# A helical minibinder against ribonuclease VapC

The starting design is a 68-residue minibinder with three helices, set against ribonuclease VapC from Actinomycetes. Its second helix makes most of the contact, lying across a helical face of the target and reaching an adjacent loop, while the first and third helices touch the margins. Both the complexes and the binding outcomes described here are computed predictions, not measurements.

Target sequence: MSRFLVDTSVWSLAYRRDTPPDVSQVAALRSALVGGEYVAITGMVLLELLRGFLPPRAQDRIMNDLAALELIEPTRDDYVEAARLANTCRQAGVQLGSVDALLAQLAISRHLEMLTTDRDFENAARVVPLQVWRLA

Starting binder sequence: IPLKAANRAGREPTPADWLAGRLAVNTSLYEAPIAKYPPDSREARAERRELRRIQRRMGARIRELERQ

Here is the predicted structure of the unmutated complex.
């Protein structure tokens, strides 16, 4: 049974009205919500998502919807280990910003599979023990 | 609606409340692309049909949890 950490890229595509995504990660998110699988977000994901939706009604919908999902809070150790993760990735030629490194570290430390469209996480998964969902 | 109901009642969310919240998320995730298509299009009808199936399935599970 999968346990997912869903990043901003997937949430943004799932909520956008301008293009229905033929995106396997969005389909996986929809399926996970129906199937009762664990789905988590972070405070930074929520912040980034809300920044991307200007109308107050869209923001209210997202806020109310995502209150039903677990929000993961980083510990002090999570920040330290995220910095180490970013440095390990950089030495292997994979650039992760601070927010992405923290998200990857949270996924590793909480034993979650990432649901993302960002290839930086796929690249990081070759270097660190990050699990990134992909269509089989 | 889901966690708002528990909050207004001054009680902790139940398993049924959490599942209703997940249904609300999923409803939003189908309504967004439905709005892109013309209202009577094949694509809009297909998405609405799938949403109704999901609402029936999850609604039945919510009602089962409420009986516990």
């Amino acid at each position: 049974m999968s346990r997912f950490l869903v990043d901003t890229s997937v949430w943004s595509l799932a909520y956008r009205r301008d293009t229905p995504p033929d995106v396997s990660q969005v389909a996986a998110l929809r399926s996970a919500l129906v199937g009762g699988e664990y789905v988590a977000i972070t405070g930074m994901v929520l912040l980034e998502l809300l920044r991307g939706f200007l109308p107050p009604r869209a923001q209210d919908r997202i806020m109310n919807d995502l209150a039903a999902l677990e929000l993961i809070e980083p510990t002090r150790d999570d920040y330290v280990e995220a910095a180490r993760l970013a440095n390990t990735c950089r030495q292997a030629g994979v650039q992760l910003g601070s927010v992405d490194a923290l998200l990857a570290q949270l996924a590793i430390s909480r034993h979650l599979e990432m649901l993302t469209t960002d290839r930086d996480f796929e690249n990081a998964a070759r270097v660190v023990p990050l699990q990134v969902w992909r269509l089989a | 609606i889901p966690l708002k109901a528990a909050n207004r009642a001054g009680r902790e969310p139940t398993p049924a409340d959490w599942l209703a919240g997940r249904l609300a998320v999923n409803t939003s995730l189908y309504e967004a692309p439905i709005a892109k298509y013309p209202p009577d299009s094949r694509e809009a009808r297909a998405e609405r049909r799938e949403l109704r199936r999901i609402q029936r399935r999850m609604g039945a599970r919510i009602r089962e949890l409420e009986r516990q």

In the middle of the interface, binder Val25 rests against target Trp11, Leu33 and Asp65, and binder Leu29 against target Ala14, Tyr15, Leu29 and Arg30. Around them, binder Arg22 and Asn26 hydrogen-bond to the target's backbone, and binder Ser28 to target Asp65. Binder Leu3 and Trp18 cover target Ala68 on one flank, and helix 3 leans on target Val34 on the other.

## The middle of helix 2

Trial 1 is Ser28Tyr, and the variant is predicted to bind far less strongly than the start. The binder's serine fits against target Tyr15 and Arg61 while hydrogen-bonding to Asp65. The tyrosine variant cannot be placed reliably on the target, so its contacts are unknown. My inference is that the ring is too large for this space and carries its hydroxyl too far out to replace the serine's. Ser28 stays.

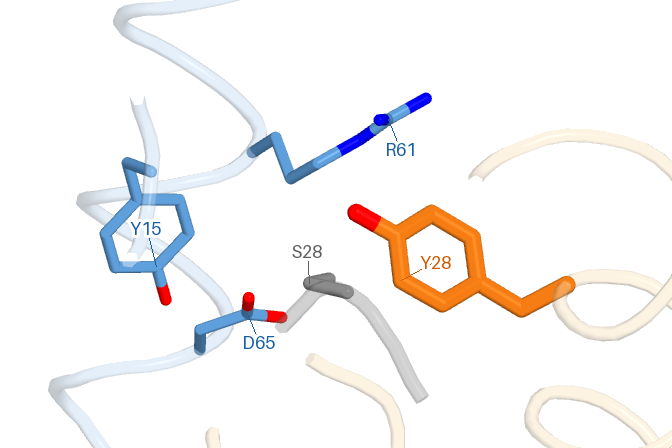
Ser28Tyr laid onto the earlier pose by target Tyr15, Arg61 and Asp65, with the old side chain gray, the new one orange and target residues blue. Each close-up shows one of several predicted models, with close polar atoms joined by dashes; the text counts only contacts that most of the models share.

Trial 2 makes Val25Leu, and predicted affinity increases. Leucine keeps the valine's contacts with target Trp11, Leu33 and Asp65 and also reaches Leu66 and Leu69, although binder Ser28 slips off target Tyr15. The longer side chain probably fills a largely hydrophobic hollow more completely, and leucine also tends to suit a helix better than valine. This variant becomes the running best.

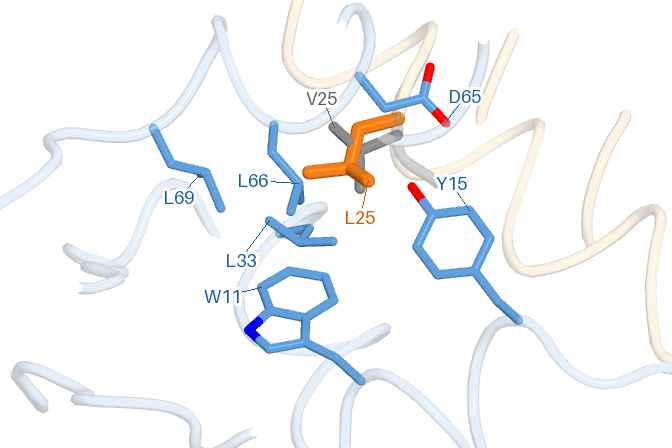
Val25Leu among target Trp11, Tyr15, Leu33, Asp65, Leu66 and Leu69.

## The edge of helix 1

Trial 3, Lys4His, is predicted to be affinity-neutral. The lysine only grazes target Asn64, whereas histidine lies against it and forms a hydrogen bond. Elsewhere, binder Arg22 loses its bond to the backbone of target Leu33. The changes may cancel, or a bond at the rim may be worth little in competition with water. The swap is not kept.

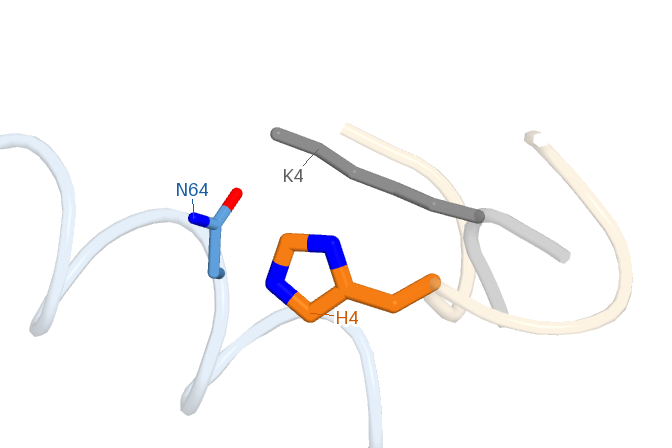
Lys4His beside target Asn64.

## Helix 2 and the neighboring target loop

Trial 4 makes Pro33Leu, after which the binder is expected to grip the target far more tightly than the running best does. The proline hardly reaches target Arg30, but leucine settles against both Arg30 and Pro21. Binder Lys36 gains hydrogen bonds to the backbone of target Leu13 and Arg16, and its bond to target Thr19 moves from backbone to side chain. The salt bridge from binder Glu47 to target Arg30 is lost.

Leucine offers more nonpolar surface and restores a backbone NH that proline lacks, so better packing and a more regular helix could both contribute. The swap is carried forward with Val25Leu.

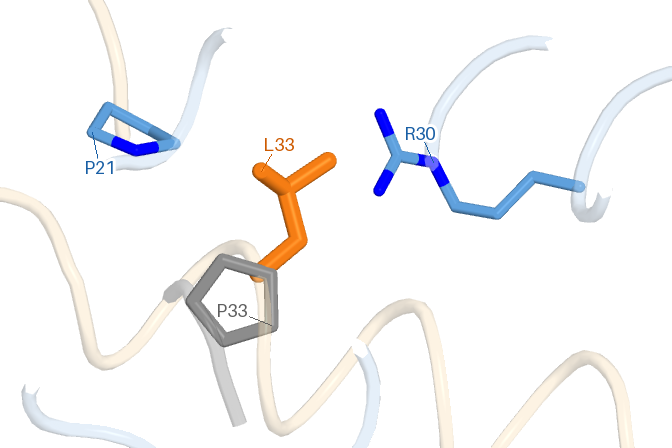
Pro33Leu with target Pro21 and Arg30.

For trial 5, Tyr30Gln, the prediction is essentially no change in binding. The binder's tyrosine lies against target Arg30, which glutamine only brushes, and binder Asn26 loses contact with target Leu33. The aromatic contact therefore seems to contribute little. The running best keeps Tyr30.

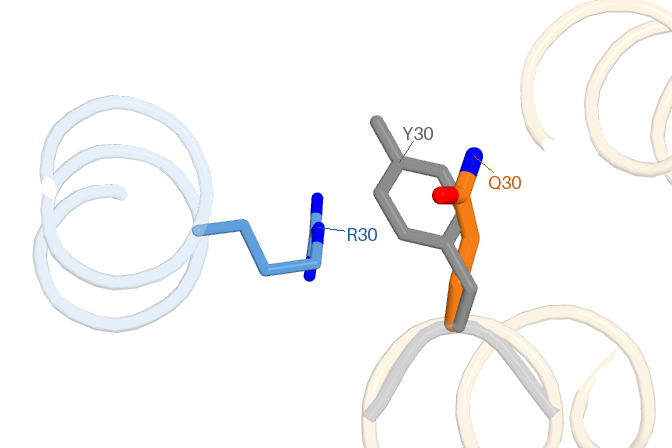
Tyr30Gln beside target Arg30.

In trial 6, the Leu29Tyr variant is predicted to bind much less strongly. In the running best, binder Leu29 nestles among target Ala14, Tyr15 and Leu29. With tyrosine there is no trustworthy bound arrangement to inspect. A longer, rigid ring with a polar tip probably cannot fit a nonpolar recess that accommodates leucine, and the swap is dropped.

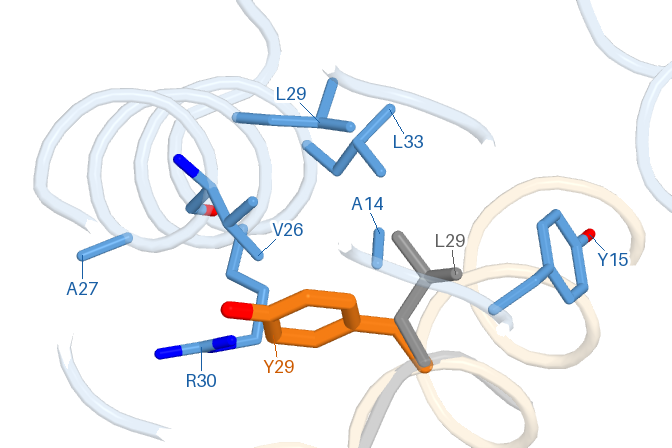
Leu29Tyr laid onto the earlier pose, with target residues including Ala14, Tyr15, Leu29, Arg30 and Leu33.

With Ala32Asn in trial 7, computed affinity holds. The binder's alanine touches target Tyr15, while asparagine instead hydrogen-bonds to target Arg61 and the backbone of Ala14. Binder Asn26 gains a bond to the backbone of target Arg30, and binder Lys36 shifts its packing from target Arg17 to Thr19. Binder Leu29 and Ala35, however, lose touch with target Ala14 and Arg17, respectively. This looks like an even trade of packing for polar bonds, which carry a cost in displaced water. Alanine stays.

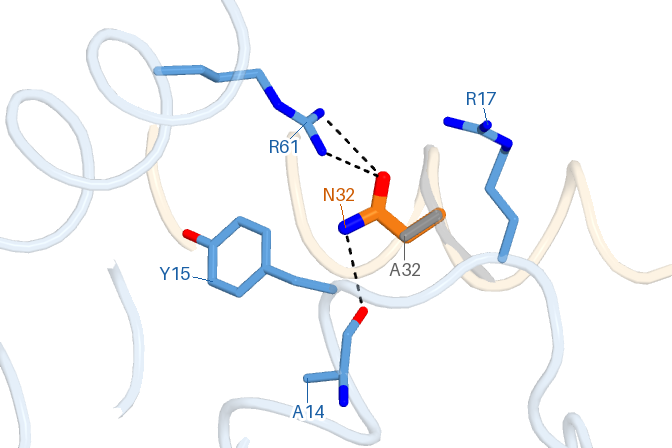
Ala32Asn among target Ala14, Tyr15, Arg17 and Arg61.

Trial 8, Ala32Gln, also comes out affinity-neutral in the prediction. Glutamine keeps the alanine's contact with target Tyr15, and binder Asn26 again bonds to the backbone of target Arg30. Binder Leu3, Leu29 and Ala35 come away from target Ala67, Ala14 and Arg17, respectively. Binder position 32 apparently has room for either amide without profiting from it, so this swap is left behind too.

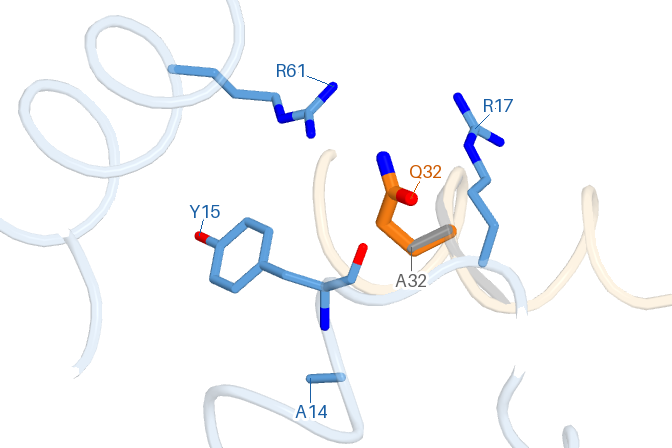
Ala32Gln among target Ala14, Tyr15, Arg17 and Arg61.

Once Asn26Ile is made in trial 9, the binder is expected to hold the target more tightly than the running best does. At this stage the asparagine touches target Leu33 but lacks the backbone hydrogen bond it had at the start. Isoleucine covers both Leu33 and Val34 of the target. The likely benefit is that a hydrocarbon side chain replaces a poorly satisfied amide on a nonpolar patch. The swap joins Val25Leu and Pro33Leu in the running best.

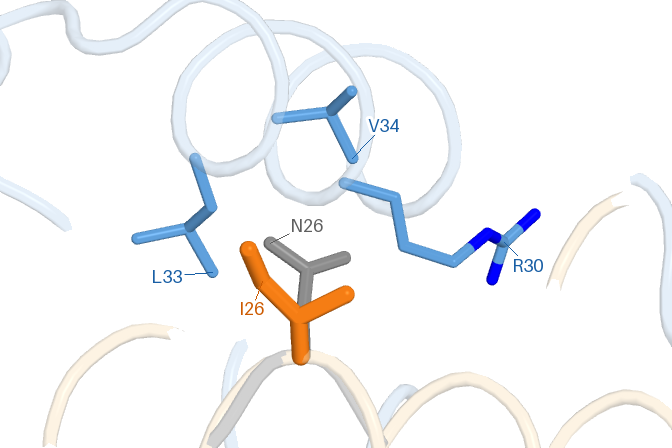
Asn26Ile with target Arg30, Leu33 and Val34.

## Along helix 1

The predicted result of trial 10, Lys4Val, is no real change in binding. Valine sits against target Asn64, which the lysine only skims, but binder Ile1 loses its own contact with that residue. One peripheral contact seems simply to replace another, and Lys4 is retained.

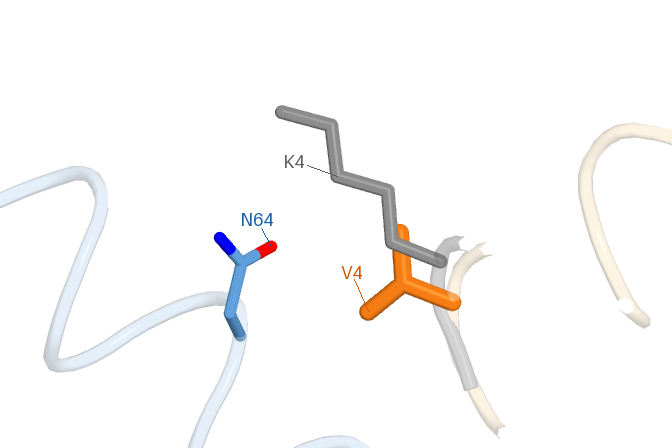
Lys4Val beside target Asn64.

Trial 11 gives the Asn7Leu variant, predicted to bind about as strongly as the running best. The asparagine has no persistent partner on the target, and leucine only just reaches target Ala67. Meanwhile binder Ile1 and Leu3 lose contact with target Asn64 and Ala67, respectively. The leucine is probably too distant to bury much surface, and it is not adopted.

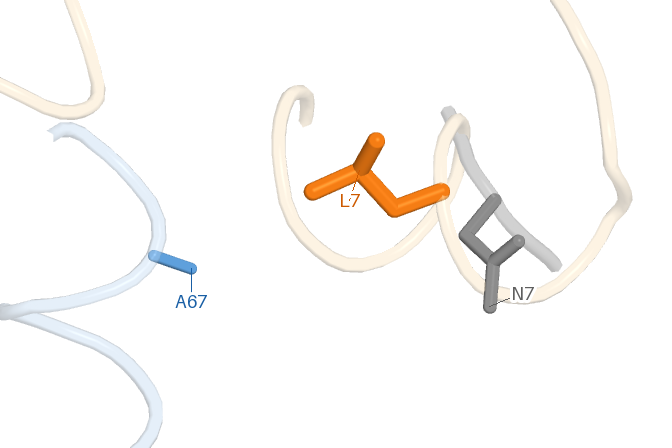
Asn7Leu near target Ala67.

## The end and middle of helix 2

Trial 12 makes Lys36Ala, and modeled affinity stays about level. The binder's lysine hydrogen-bonds to target Thr19 and the backbone of Leu13 and Arg16, and lies along Arg17 and Pro21. Alanine keeps only the contact with target Pro21. The contacts alone do not explain why so much can be removed; perhaps ordering and desolvating a flexible lysine costs about what its bonds return. Lys36 remains.

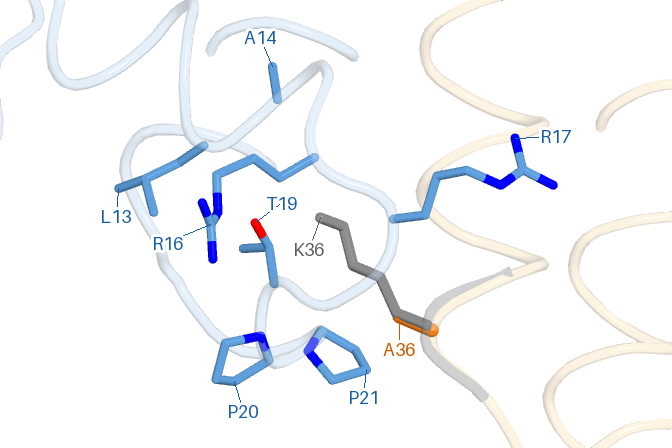
Lys36Ala with target residues including Leu13, Arg16, Arg17, Thr19 and Pro21.

Trial 13, Ile26Val, is computed to be neutral for affinity. Valine still covers target Leu33 and Val34, though binder Arg22 loses its hydrogen bond to the backbone of target Ala32. This supports the idea that the patch needs a branched nonpolar partner, with isoleucine's extra carbon mattering little. The running best keeps isoleucine.

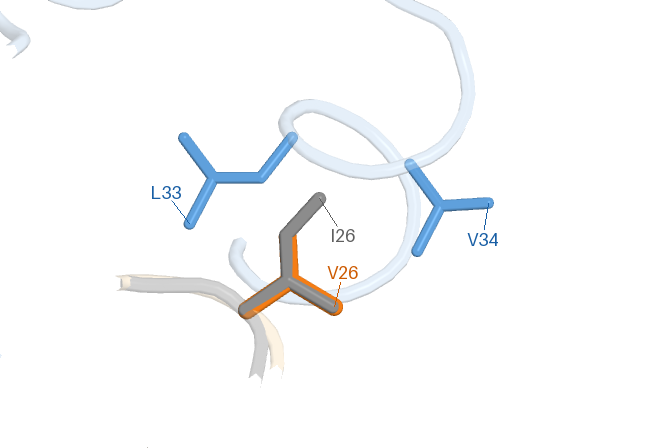
Ile26Val against target Leu33 and Val34.

## The binder's N-terminus

With Ile1Leu in trial 14, the binder is expected to grip about as tightly as the running best. Both isomers rest on target Asn64 from the loop ahead of helix 1. This contact appears indifferent to where the side chain branches, and the swap is not kept.

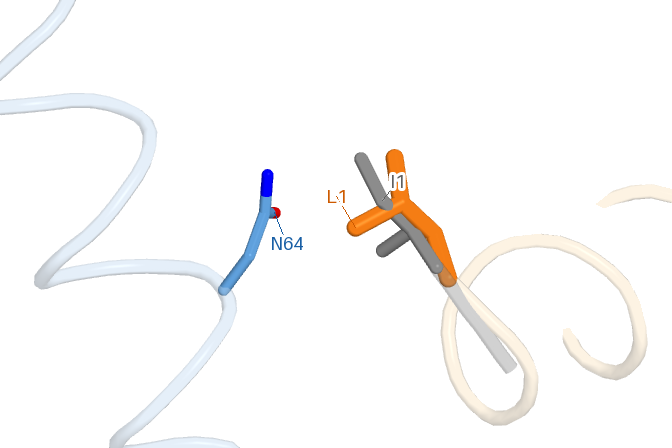
Ile1Leu beside target Asn64.

For trial 15, Ile1Asn, the binding prediction is again no appreciable change. Asparagine gives up the isoleucine's contact with target Asn64 and finds no lasting replacement, while binder Lys4 moves against Asn64. Either the lysine compensates or the contact is worth little to begin with. Ile1 stays.

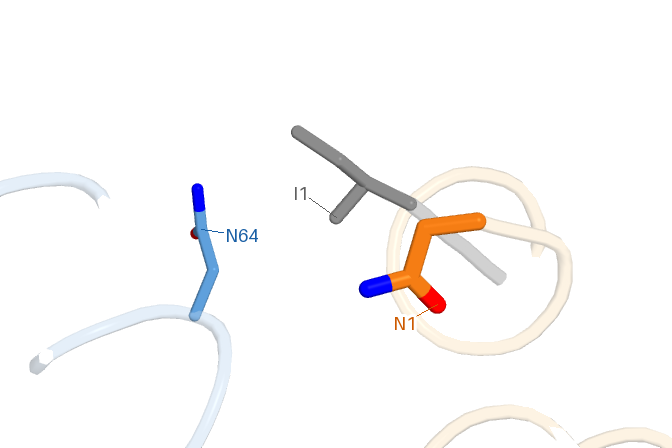
Ile1Asn near target Asn64.

## Where helix 2 meets the target loop

In trial 16, the Lys36Gly variant is predicted to bind about as strongly as the running best. The lysine's hydrogen bonds and packing disappear, leaving only a glancing approach to target Arg17. Glycine usually destabilizes a helix, but the penalty may be small at the very end of one. The swap is not carried forward.

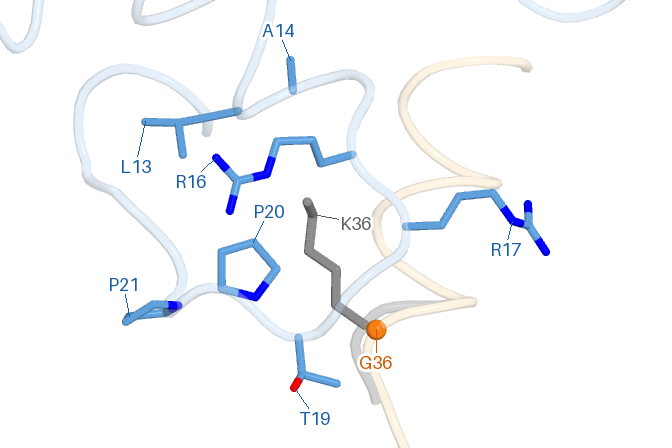
Lys36Gly with target residues including Leu13, Arg16, Arg17, Thr19 and Pro21.

After Lys36Thr in trial 17, predicted affinity holds. Threonine only brushes target Arg17, Asp18, Thr19 and Pro21, and reproduces none of the lysine's hydrogen bonds. Together with alanine and glycine, it suggests that those bonds bring little net benefit. Lysine is retained.

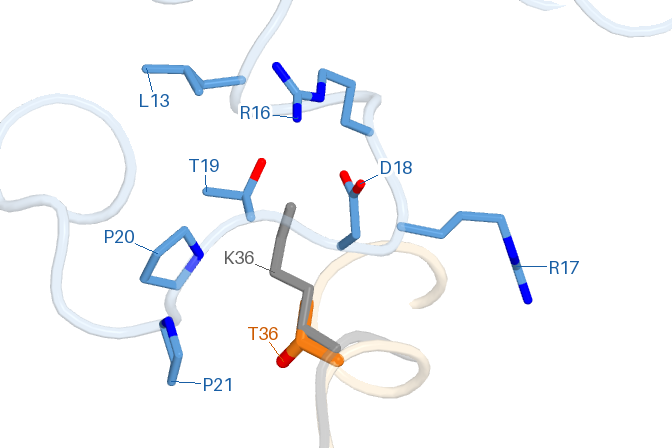
Lys36Thr with target residues including Arg17, Asp18, Thr19 and Pro21.

## The interface as a whole

The best design overall carries Val25Leu, Asn26Ile and Pro33Leu, all on helix 2. It is predicted to bind far better than the start, and its interface is modeled with confidence.

Its sequence: IPLKAANRAGREPTPADWLAGRLALITSLYEALIAKYPPDSREARAERRELRRIQRRMGARIRELERQ

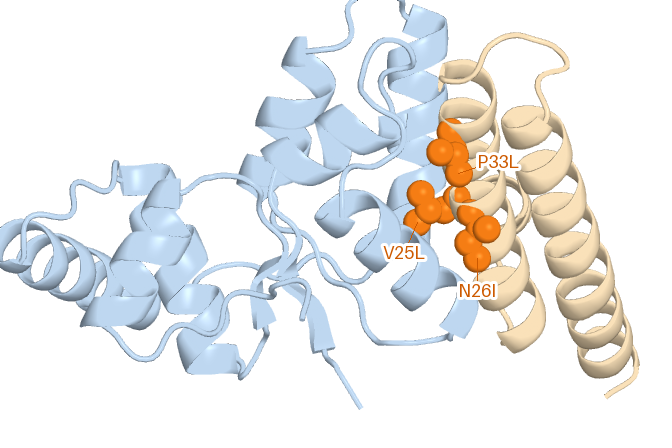
The whole final complex, with the target pale blue, the binder pale orange and the side chains from Val25Leu, Asn26Ile and Pro33Leu as orange spheres.

The predictions favor a stripe of medium-sized aliphatic side chains along the binder's second helix. That means leucine at position 25, reaching target Trp11, Leu33 and Leu69, and isoleucine or valine at 26, covering target Leu33 and Val34. It continues with leucine at 29 against target Ala14, Tyr15 and Leu29, and leucine at 33 against target Pro21 and Arg30. Beside the stripe they favor keeping the small serine at 28, which hydrogen-bonds to target Arg61 and Asp65 in the final model. Binder Leu3, Trp18, Arg22 and Ile54 also contact the target in both the starting and final designs, but no swap tests their importance.

The predictions argue against tyrosine at binder position 28 or 29, probably because of its bulk, and against leaving proline at 33 or asparagine at 26. They are largely indifferent to the swaps tried at 1, 4, 7, 30, 32 and 36, even when hydrogen bonds come or go. On this face of VapC, they favor well-fitted nonpolar packing from the central helix over extra contacts around the rim.